Side-chain substitutions at the interface of a nanobody and a putative zinc ribbon protein

The target, a putative zinc ribbon domain-containing protein from Chloroflexota, or possibly one domain of it, has this sequence: MTSPAAPVCQSCAMPMTKTEEHGTQADGSVHDEYCTYCYQKGAFVTPDQTMESMADFISSMIPAEAIPEGSDAAATARQTLADLKRWQ

The starting binder is a nanobody (VHH): QVQLQESGGGLVQPGGSLRLSCAASGDISSFFLSGWYRQSPGKQRELVATIISTPGKDHVYSVKGRFTISRENAKNAWYLQMNSLKPEDTGVYYCHAFRLFGPESWGQGTQVTVSS

A model of the two together, with the target as the first chain:
């Protein structure tokens, strides 16, 4: 654990390790806290998104075989997202 | 786009072991999924193992207890340790990566043959 942790997008939790992964502010400058997939030119790409719909999207990307029987991947995603600035 | 290259495949006797490596051409720290699929003759490609990366914790899935997946972010690589190999494990093994919003990436595949 010798390297500093990359910042995570405060909308989707994606780590941002490269400048091009960061979103942009209205003037085109790098946004420190949101990724390019969530935030561009000063606005969220999907402004109507809820924490619940983001959690559903994240959990839907997990192969069904990888989800333990009886577990709730969407609930786990909601717990991760609840700590992010966009959803507070 | 990150390019993926598998290595470590080959011919092995039943009961033997192989360690497959997936080398990525760039930083893998942002990957949501880092995994392995295989395709046996006449069958559909199937998931073998994957790491699901979330902040602060990775979750691991493997189809068999004799297969173990691991990831080394500092080396831009992840691995599949396959023990107690059986003839039904024969197939082409592909490494697979997915960032949550980016395109998925696939390697070209490495042949694993388990035979006497």
């Amino acid at each position: 654990m010798t390297s500093p942790a990359a910042p995570v997008c405060q909308s989707c939790a994606m780590p941002m390790t490269k400048t091009e992964e960061h979103g942009t502010q209205a003037d085109g400058s790098v946004h420190d806290e949101y990724c390019t997939y969530c935030y561009q030119k000063g606005a969220f790409v999907t402004p109507d998104q809820t924490m619940e719909s983001m959690a559903d999207f994240i959990s839907s990307m997990i192969p069904a075989e990888a989800i333990p029987e009886g577990s709730d991947a969407a609930a786990t995603a909601r717990q991760t997202l609840a700590d992010l600035k966009r959803w507070q | 786009q990150v390019q993926l290259q598998e290595s470590g495949g080959g011919l092995v006797q039943p009961g033997g072991s192989l360690r497959l490596s997936c080398a990525a051409s760039g930083d893998i720290s942002s990957f949501f999924l880092s995994g392995w699929y295989r395709q046996s003759p006449g069958k559909q490609r199937e998931l073998v193992a994957t790491i699901i990366s979330t902040p602060g914790k990775d979750h691991v899935y493997s189809v068999k207890g004799r297969f173990t997946i691991s990831r080394e972010n500092a080396k831009n690589a992840w691995y599949l340790q396959m023990n107690s190999l059986k003839p039904e494990d024969t197939g082409v093994y592909y490494c697979h990566a997915f960032r949550l919003f980016g395109p998925e990436s696939w390697g070209q595949g490495t042949q694993v043959t388990v035979s006497s």

Residues are numbered sequentially along each chain, without an antibody numbering scheme. The site combines a largely hydrophobic helical surface of the target (M54, F57, I58 and M61, followed by I62 and P63 in a loop) with loop residues including C12, M14, Y37 and C38. The polar T17, K18 and E21 lie to one side. All structures and effects described here come from a structure prediction model, and no binding has been measured.

In the starting design, the binder's CDR3 residues F98 to F101 lie against the helix and the cysteine-bearing loops. In CDR1, F32 and L33 cover the target's I58 to P63 region, while D27 and S30 hydrogen-bond to its T17 and E21. From CDR2, I52 meets the target's I62, and P55 its A13 and T80. The framework residues L47 and Y61 rest on the target's P63 and on its E65 and A66, respectively. Each variant is compared with the baseline, the best design up to that point.

F32Y, in CDR1, is expected to reduce affinity sharply. The phenylalanine sits against the target's I58, M61 and I62, whereas the tyrosine variant cannot be placed with confidence. These nonpolar side chains offer a hydroxyl little compensation for leaving water, which may explain the loss.

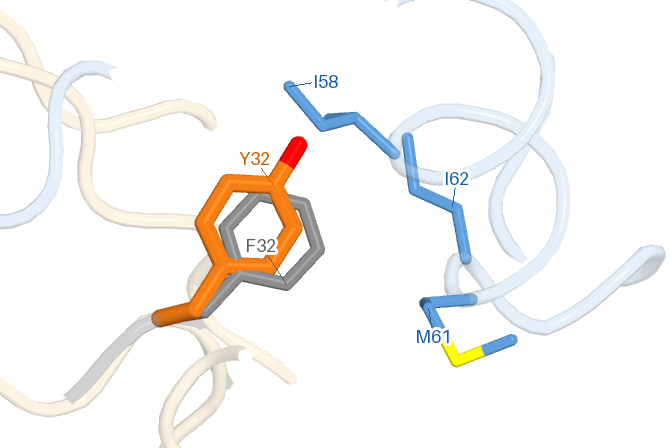
F32Y laid onto the baseline pose near target I58, M61 and I62, with the old side chain gray, the new one orange and target residues blue. These views use one predicted model apiece and draw its polar contacts as dashes; the text counts only contacts that most of the models share.

S29E, also in CDR1, is expected to leave affinity essentially unchanged. The serine only grazes the target's P15 and T17. The longer glutamate lies against T17, but this contact brings no evident benefit, and the serine stays.

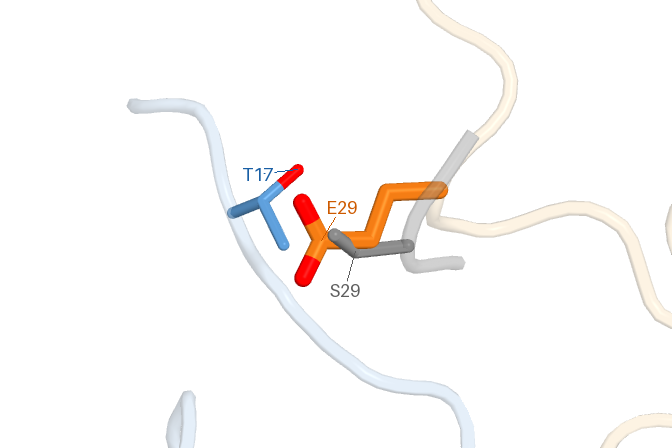
S29E beside target T17.

For T50W/G102L, spanning CDR2 and CDR3, a large reduction in affinity is expected. The binder's T50 just reaches the target's A66, and G102 makes no consistent contact. The variant yields no reliable complex. Tryptophan may crowd the interface, or leucine may restrict a loop that needs glycine's flexibility, but the two effects cannot be separated.

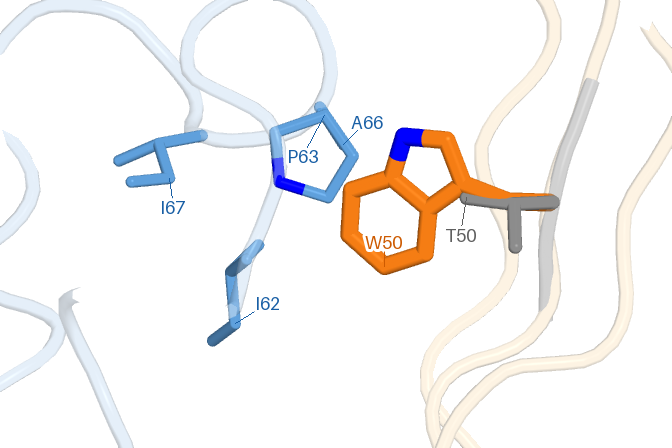
T50W laid onto the baseline pose, with target I62, P63, A66 and I67.

D27R, in CDR1, is expected to reduce affinity severely. The aspartate hydrogen-bonds to the target's T17, and with arginine the model finds no dependable binding mode. One plausible cause is the arrival of a long, positive side chain near the target's K18.

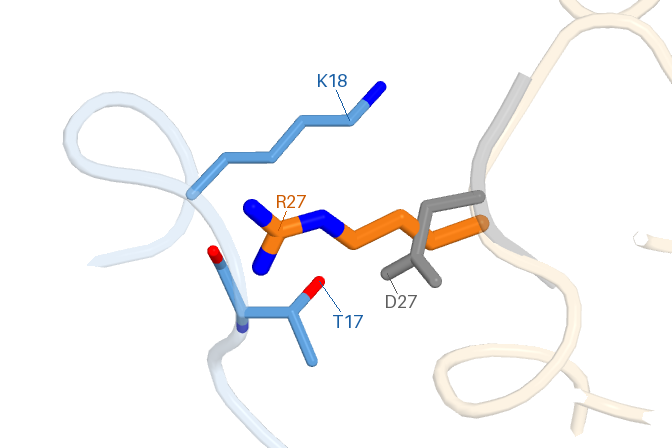
D27R laid onto the baseline pose near target T17 and K18.

The CDR3 pair L100W/F101V is expected to reduce affinity greatly. L100 lies on the target's F57, I58 and M61, but tryptophan meets A13 instead. Valine keeps the contacts of F101 with the target's C12, Y37, M54 and F57, though not with C38. CDR1 also loses its holds on the target's T17, M61 and P63, despite new contacts elsewhere. Redistributing bulk within CDR3 appears to disturb the wider fit.

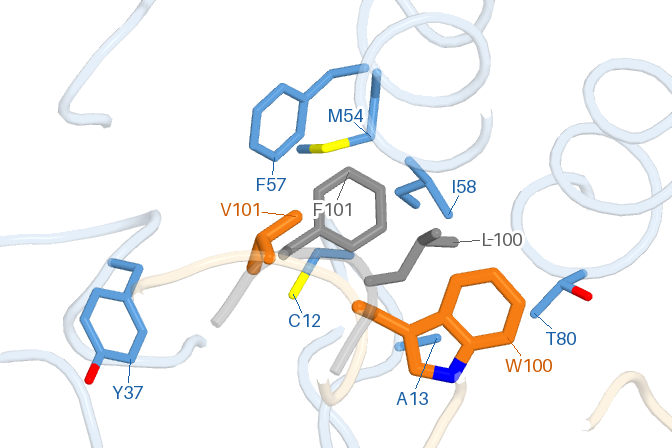
L100W/F101V, with the old binder laid onto the new pose, among target C12, A13, Y37, M54, F57, I58 and T80.

S30M/F98L, in CDR1 and CDR3, is expected to enhance affinity. Methionine gives up the serine's hydrogen bond to the target's E21 and only brushes P15, T17 and E21, while leucine rests on the target's M61 as phenylalanine did. These contacts do not explain the gain, and neither substitution can be credited alone. Both enter the baseline.

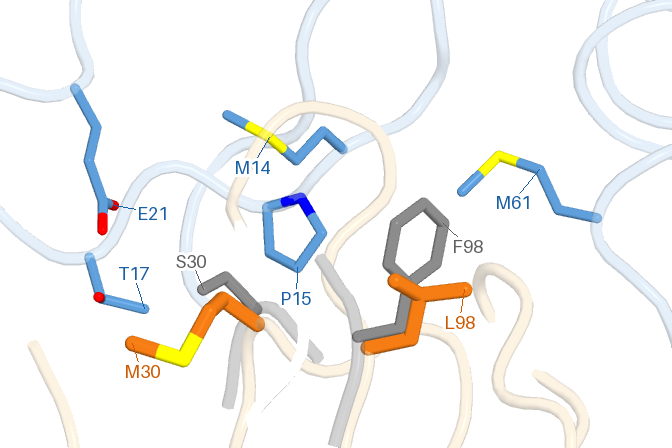
S30M/F98L with target M14, P15, T17, E21 and M61.

With S29G, affinity is expected to fall. The serine's light contact with the target's P15 and T17 shrinks to T17 alone. So small a change hardly accounts for the result, and glycine may instead make CDR1 more flexible and costlier to order.

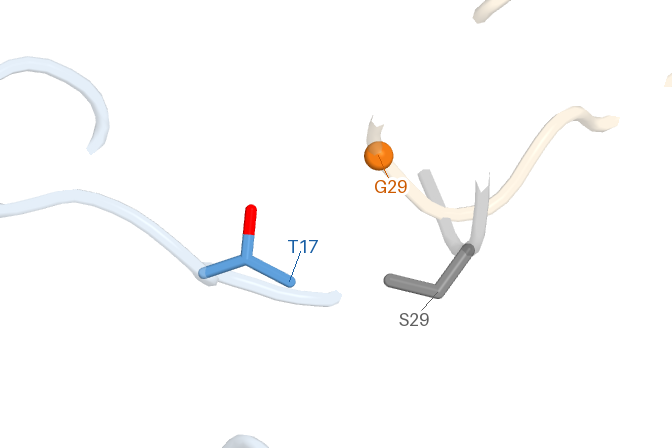
S29G beside target T17.

F32L is expected to reduce affinity. Leucine keeps the target's M61 but loses I58 and I62, and added CDR3 contacts with the target's F57 and M54 do not compensate. Together with the tyrosine result, this suggests that the position needs both the reach of an aromatic ring and a wholly nonpolar edge.

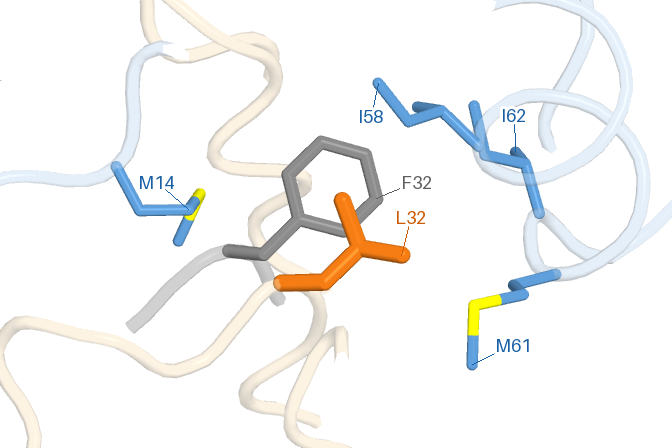
F32L with target M14, I58, M61 and I62.

A steep reduction in affinity is expected from I52P, in CDR2. Isoleucine lies against the target's I62, whereas proline meets T76 in a shifted pose. The binder's L33 and L47 leave the target's P63, with L47 moving to E65 and A66, and its P55 leaves A13. Proline constrains the backbone and lacks an amide hydrogen, so it probably reshapes CDR2 as well as removing a hydrophobic contact.

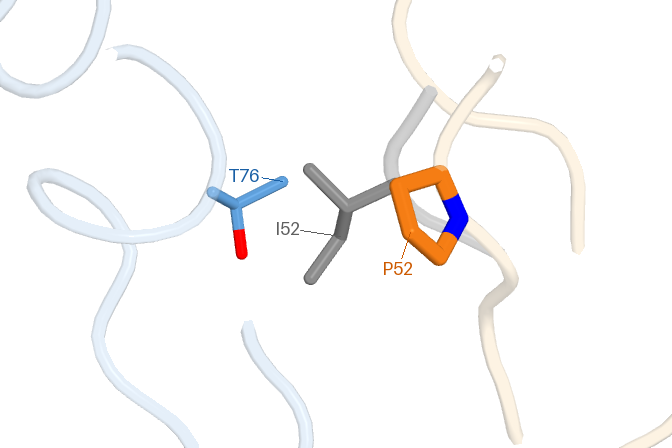
I52P near target T76, with the old binder laid onto the new pose.

F101Y, in CDR3, is expected to enhance affinity. Tyrosine preserves the phenylalanine's contacts with the target's C12, Y37 and F57, adds M14, and makes a backbone hydrogen bond with Y37. Unlike the surroundings of the binder's F32, this loop region seems able to accommodate a polar group on the ring. Y101 is carried forward.

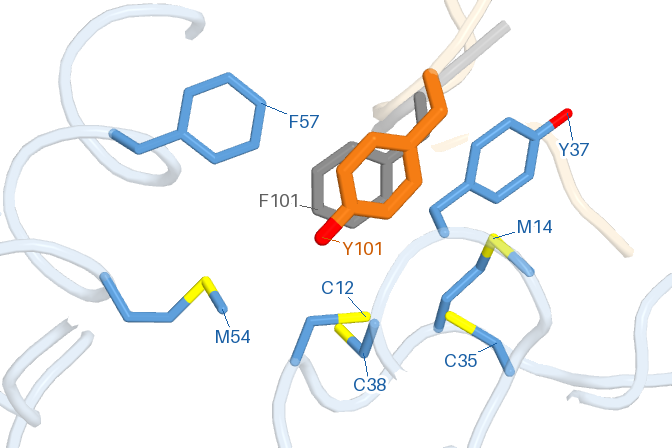
F101Y among target C12, M14, C35, Y37, C38, M54 and F57.

Enhanced affinity is expected for M30D, in CDR1. Where methionine only skims the target's P15, T17 and E21, aspartate forms a salt bridge with K18. It also lies near the negative E21, and the binder's R99 now approaches the positive K18. The salt bridge evidently outweighs these like-charge encounters, and D30 joins the baseline.

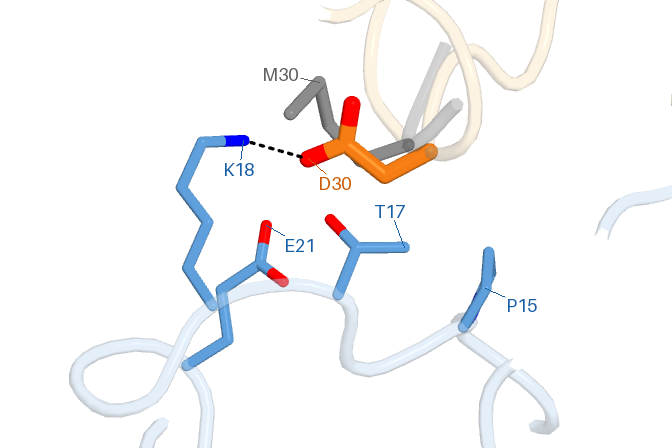
M30D with target P15, T17, K18 and E21.

S29F/L33I, both in CDR1, is expected to reduce affinity drastically. Phenylalanine lies against the target's E21, in place of the serine's slight contact with P15 and T17. Isoleucine only grazes the target's M61, I62 and P63, where leucine rested firmly on P63. The binder's D27 loses its hydrogen bond to T17, and D30 trades its salt bridge with K18 for contact with P15, suggesting that the polar end of the loop is displaced.

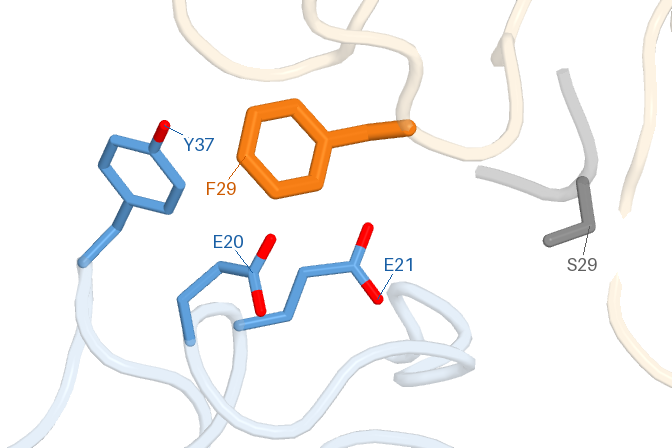
S29F near target E20, E21 and Y37, with the old binder laid onto the new pose.

S29H/Y101F is expected to lower affinity. Histidine gains a hydrogen bond to the target's E21, but the binder's D27 and D30 again lose their bonds to T17 and K18. The return to phenylalanine forfeits contact with the target's M14. Since tyrosine was already favored at position 101, the histidine's share of the loss is uncertain.

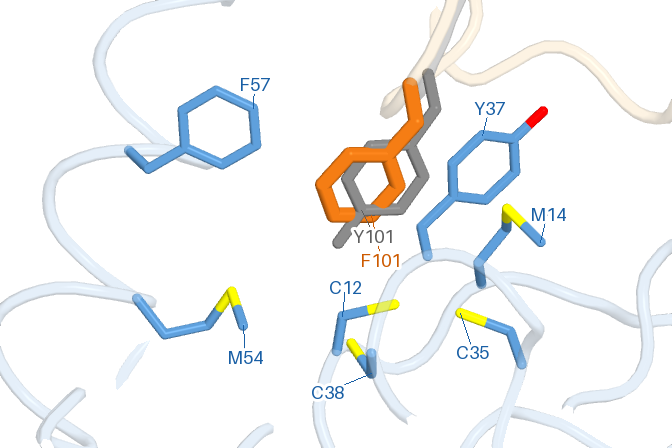
Y101F among target C12, M14, C35, Y37, C38, M54 and F57.

No appreciable change in affinity is expected from K57R, in the binder's CDR2. Neither side chain engages the target consistently, and the positive charge is conserved. The baseline keeps lysine.

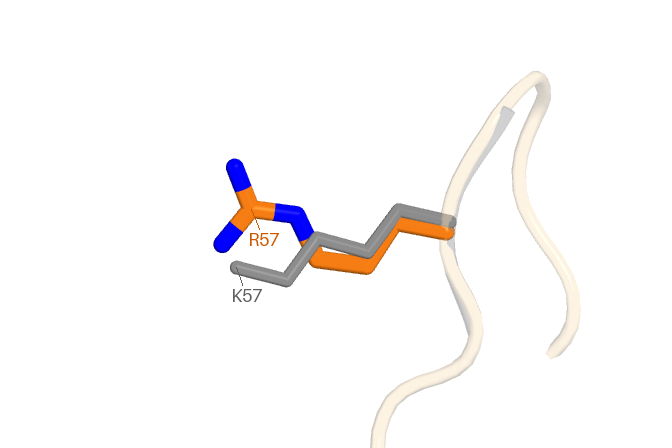
K57R, with no target residue close enough to be drawn.

D27E is expected to leave affinity about the same. The longer glutamate loses the hydrogen bond to the target's T17 and finds no stable partner, while the binder's D30 gains contact with P15. That bond therefore seems dispensable, and the earlier result with arginine more likely reflects its charge or bulk. Aspartate is retained.

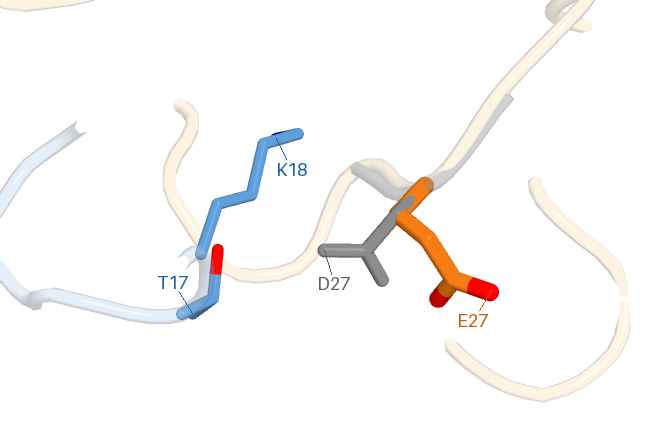
D27E near target T17 and K18.

L33I alone is expected to have little effect on affinity, and is not adopted. Leucine's firm contact with the target's P63 gives way to light contact with M61 and P63. This tolerance points to S29F, alone or in combination, as the source of the loss in S29F/L33I.

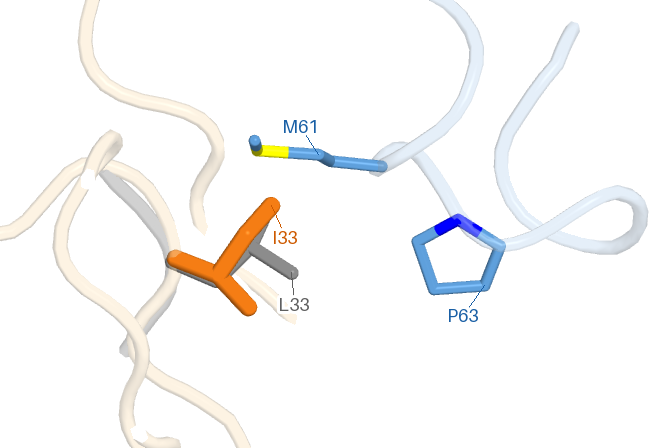
L33I beside target M61 and P63.

I52L/L100F, in CDR2 and CDR3, is expected to reduce affinity substantially. Leucine at position 52 keeps the contact with the target's I62. Phenylalanine at position 100 retains the target's C12 and I58 but exchanges F57 for M14 and M61. As with tryptophan, a ring here loses F57 and may fit poorly, although the altered branching at position 52 could also contribute.

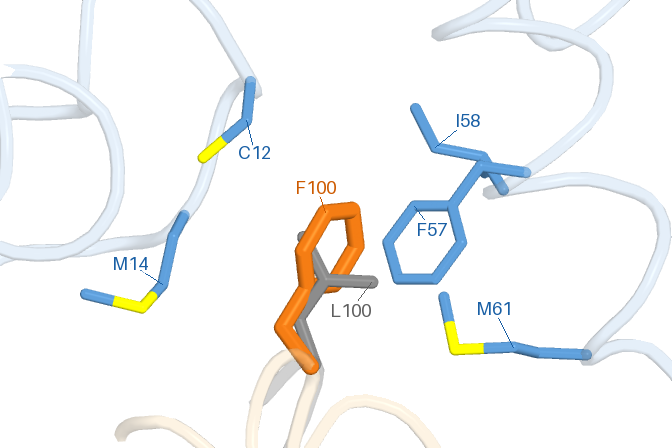
L100F among target C12, M14, F57, I58 and M61.

The best design overall carries S30D/F98L/F101Y relative to the start. Its interface is predicted with confidence, and it is expected to enhance affinity greatly over the starting nanobody.

Its sequence is: QVQLQESGGGLVQPGGSLRLSCAASGDISDFFLSGWYRQSPGKQRELVATIISTPGKDHVYSVKGRFTISRENAKNAWYLQMNSLKPEDTGVYYCHALRLYGPESWGQGTQVTVSS

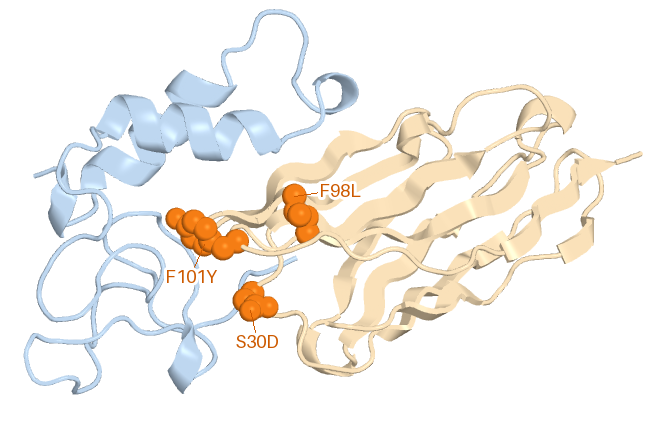
The whole final complex, with the target pale blue, the binder pale orange and side chains that differ from the start as orange spheres.

For this target, the predictions favor a closely fitted hydrophobic core with an acidic edge. The core calls for phenylalanine at binder position 32, against the target's I58, M61 and I62, and tyrosine at 101, against its C12, M14, Y37 and F57. Aliphatic residues complete it: I52 on the target's I62, L98 on its M61, L100 on its C12, F57 and I58, and leucine or isoleucine at 33 near its P63. The preferences at 98 and 100 rest only on paired substitutions, and the supporting contacts of the binder's L47, P55 and Y61 are untested. At the edge, aspartate at 30 pairs with the target's K18, and either acidic residue serves at 27.

The predictions disfavor tyrosine or leucine at binder position 32, arginine at 27, proline at 52, and glycine or, probably, a bulky ring at 29. Larger side chains at 50, 100 and 102 also warrant caution, although each appears only alongside another substitution.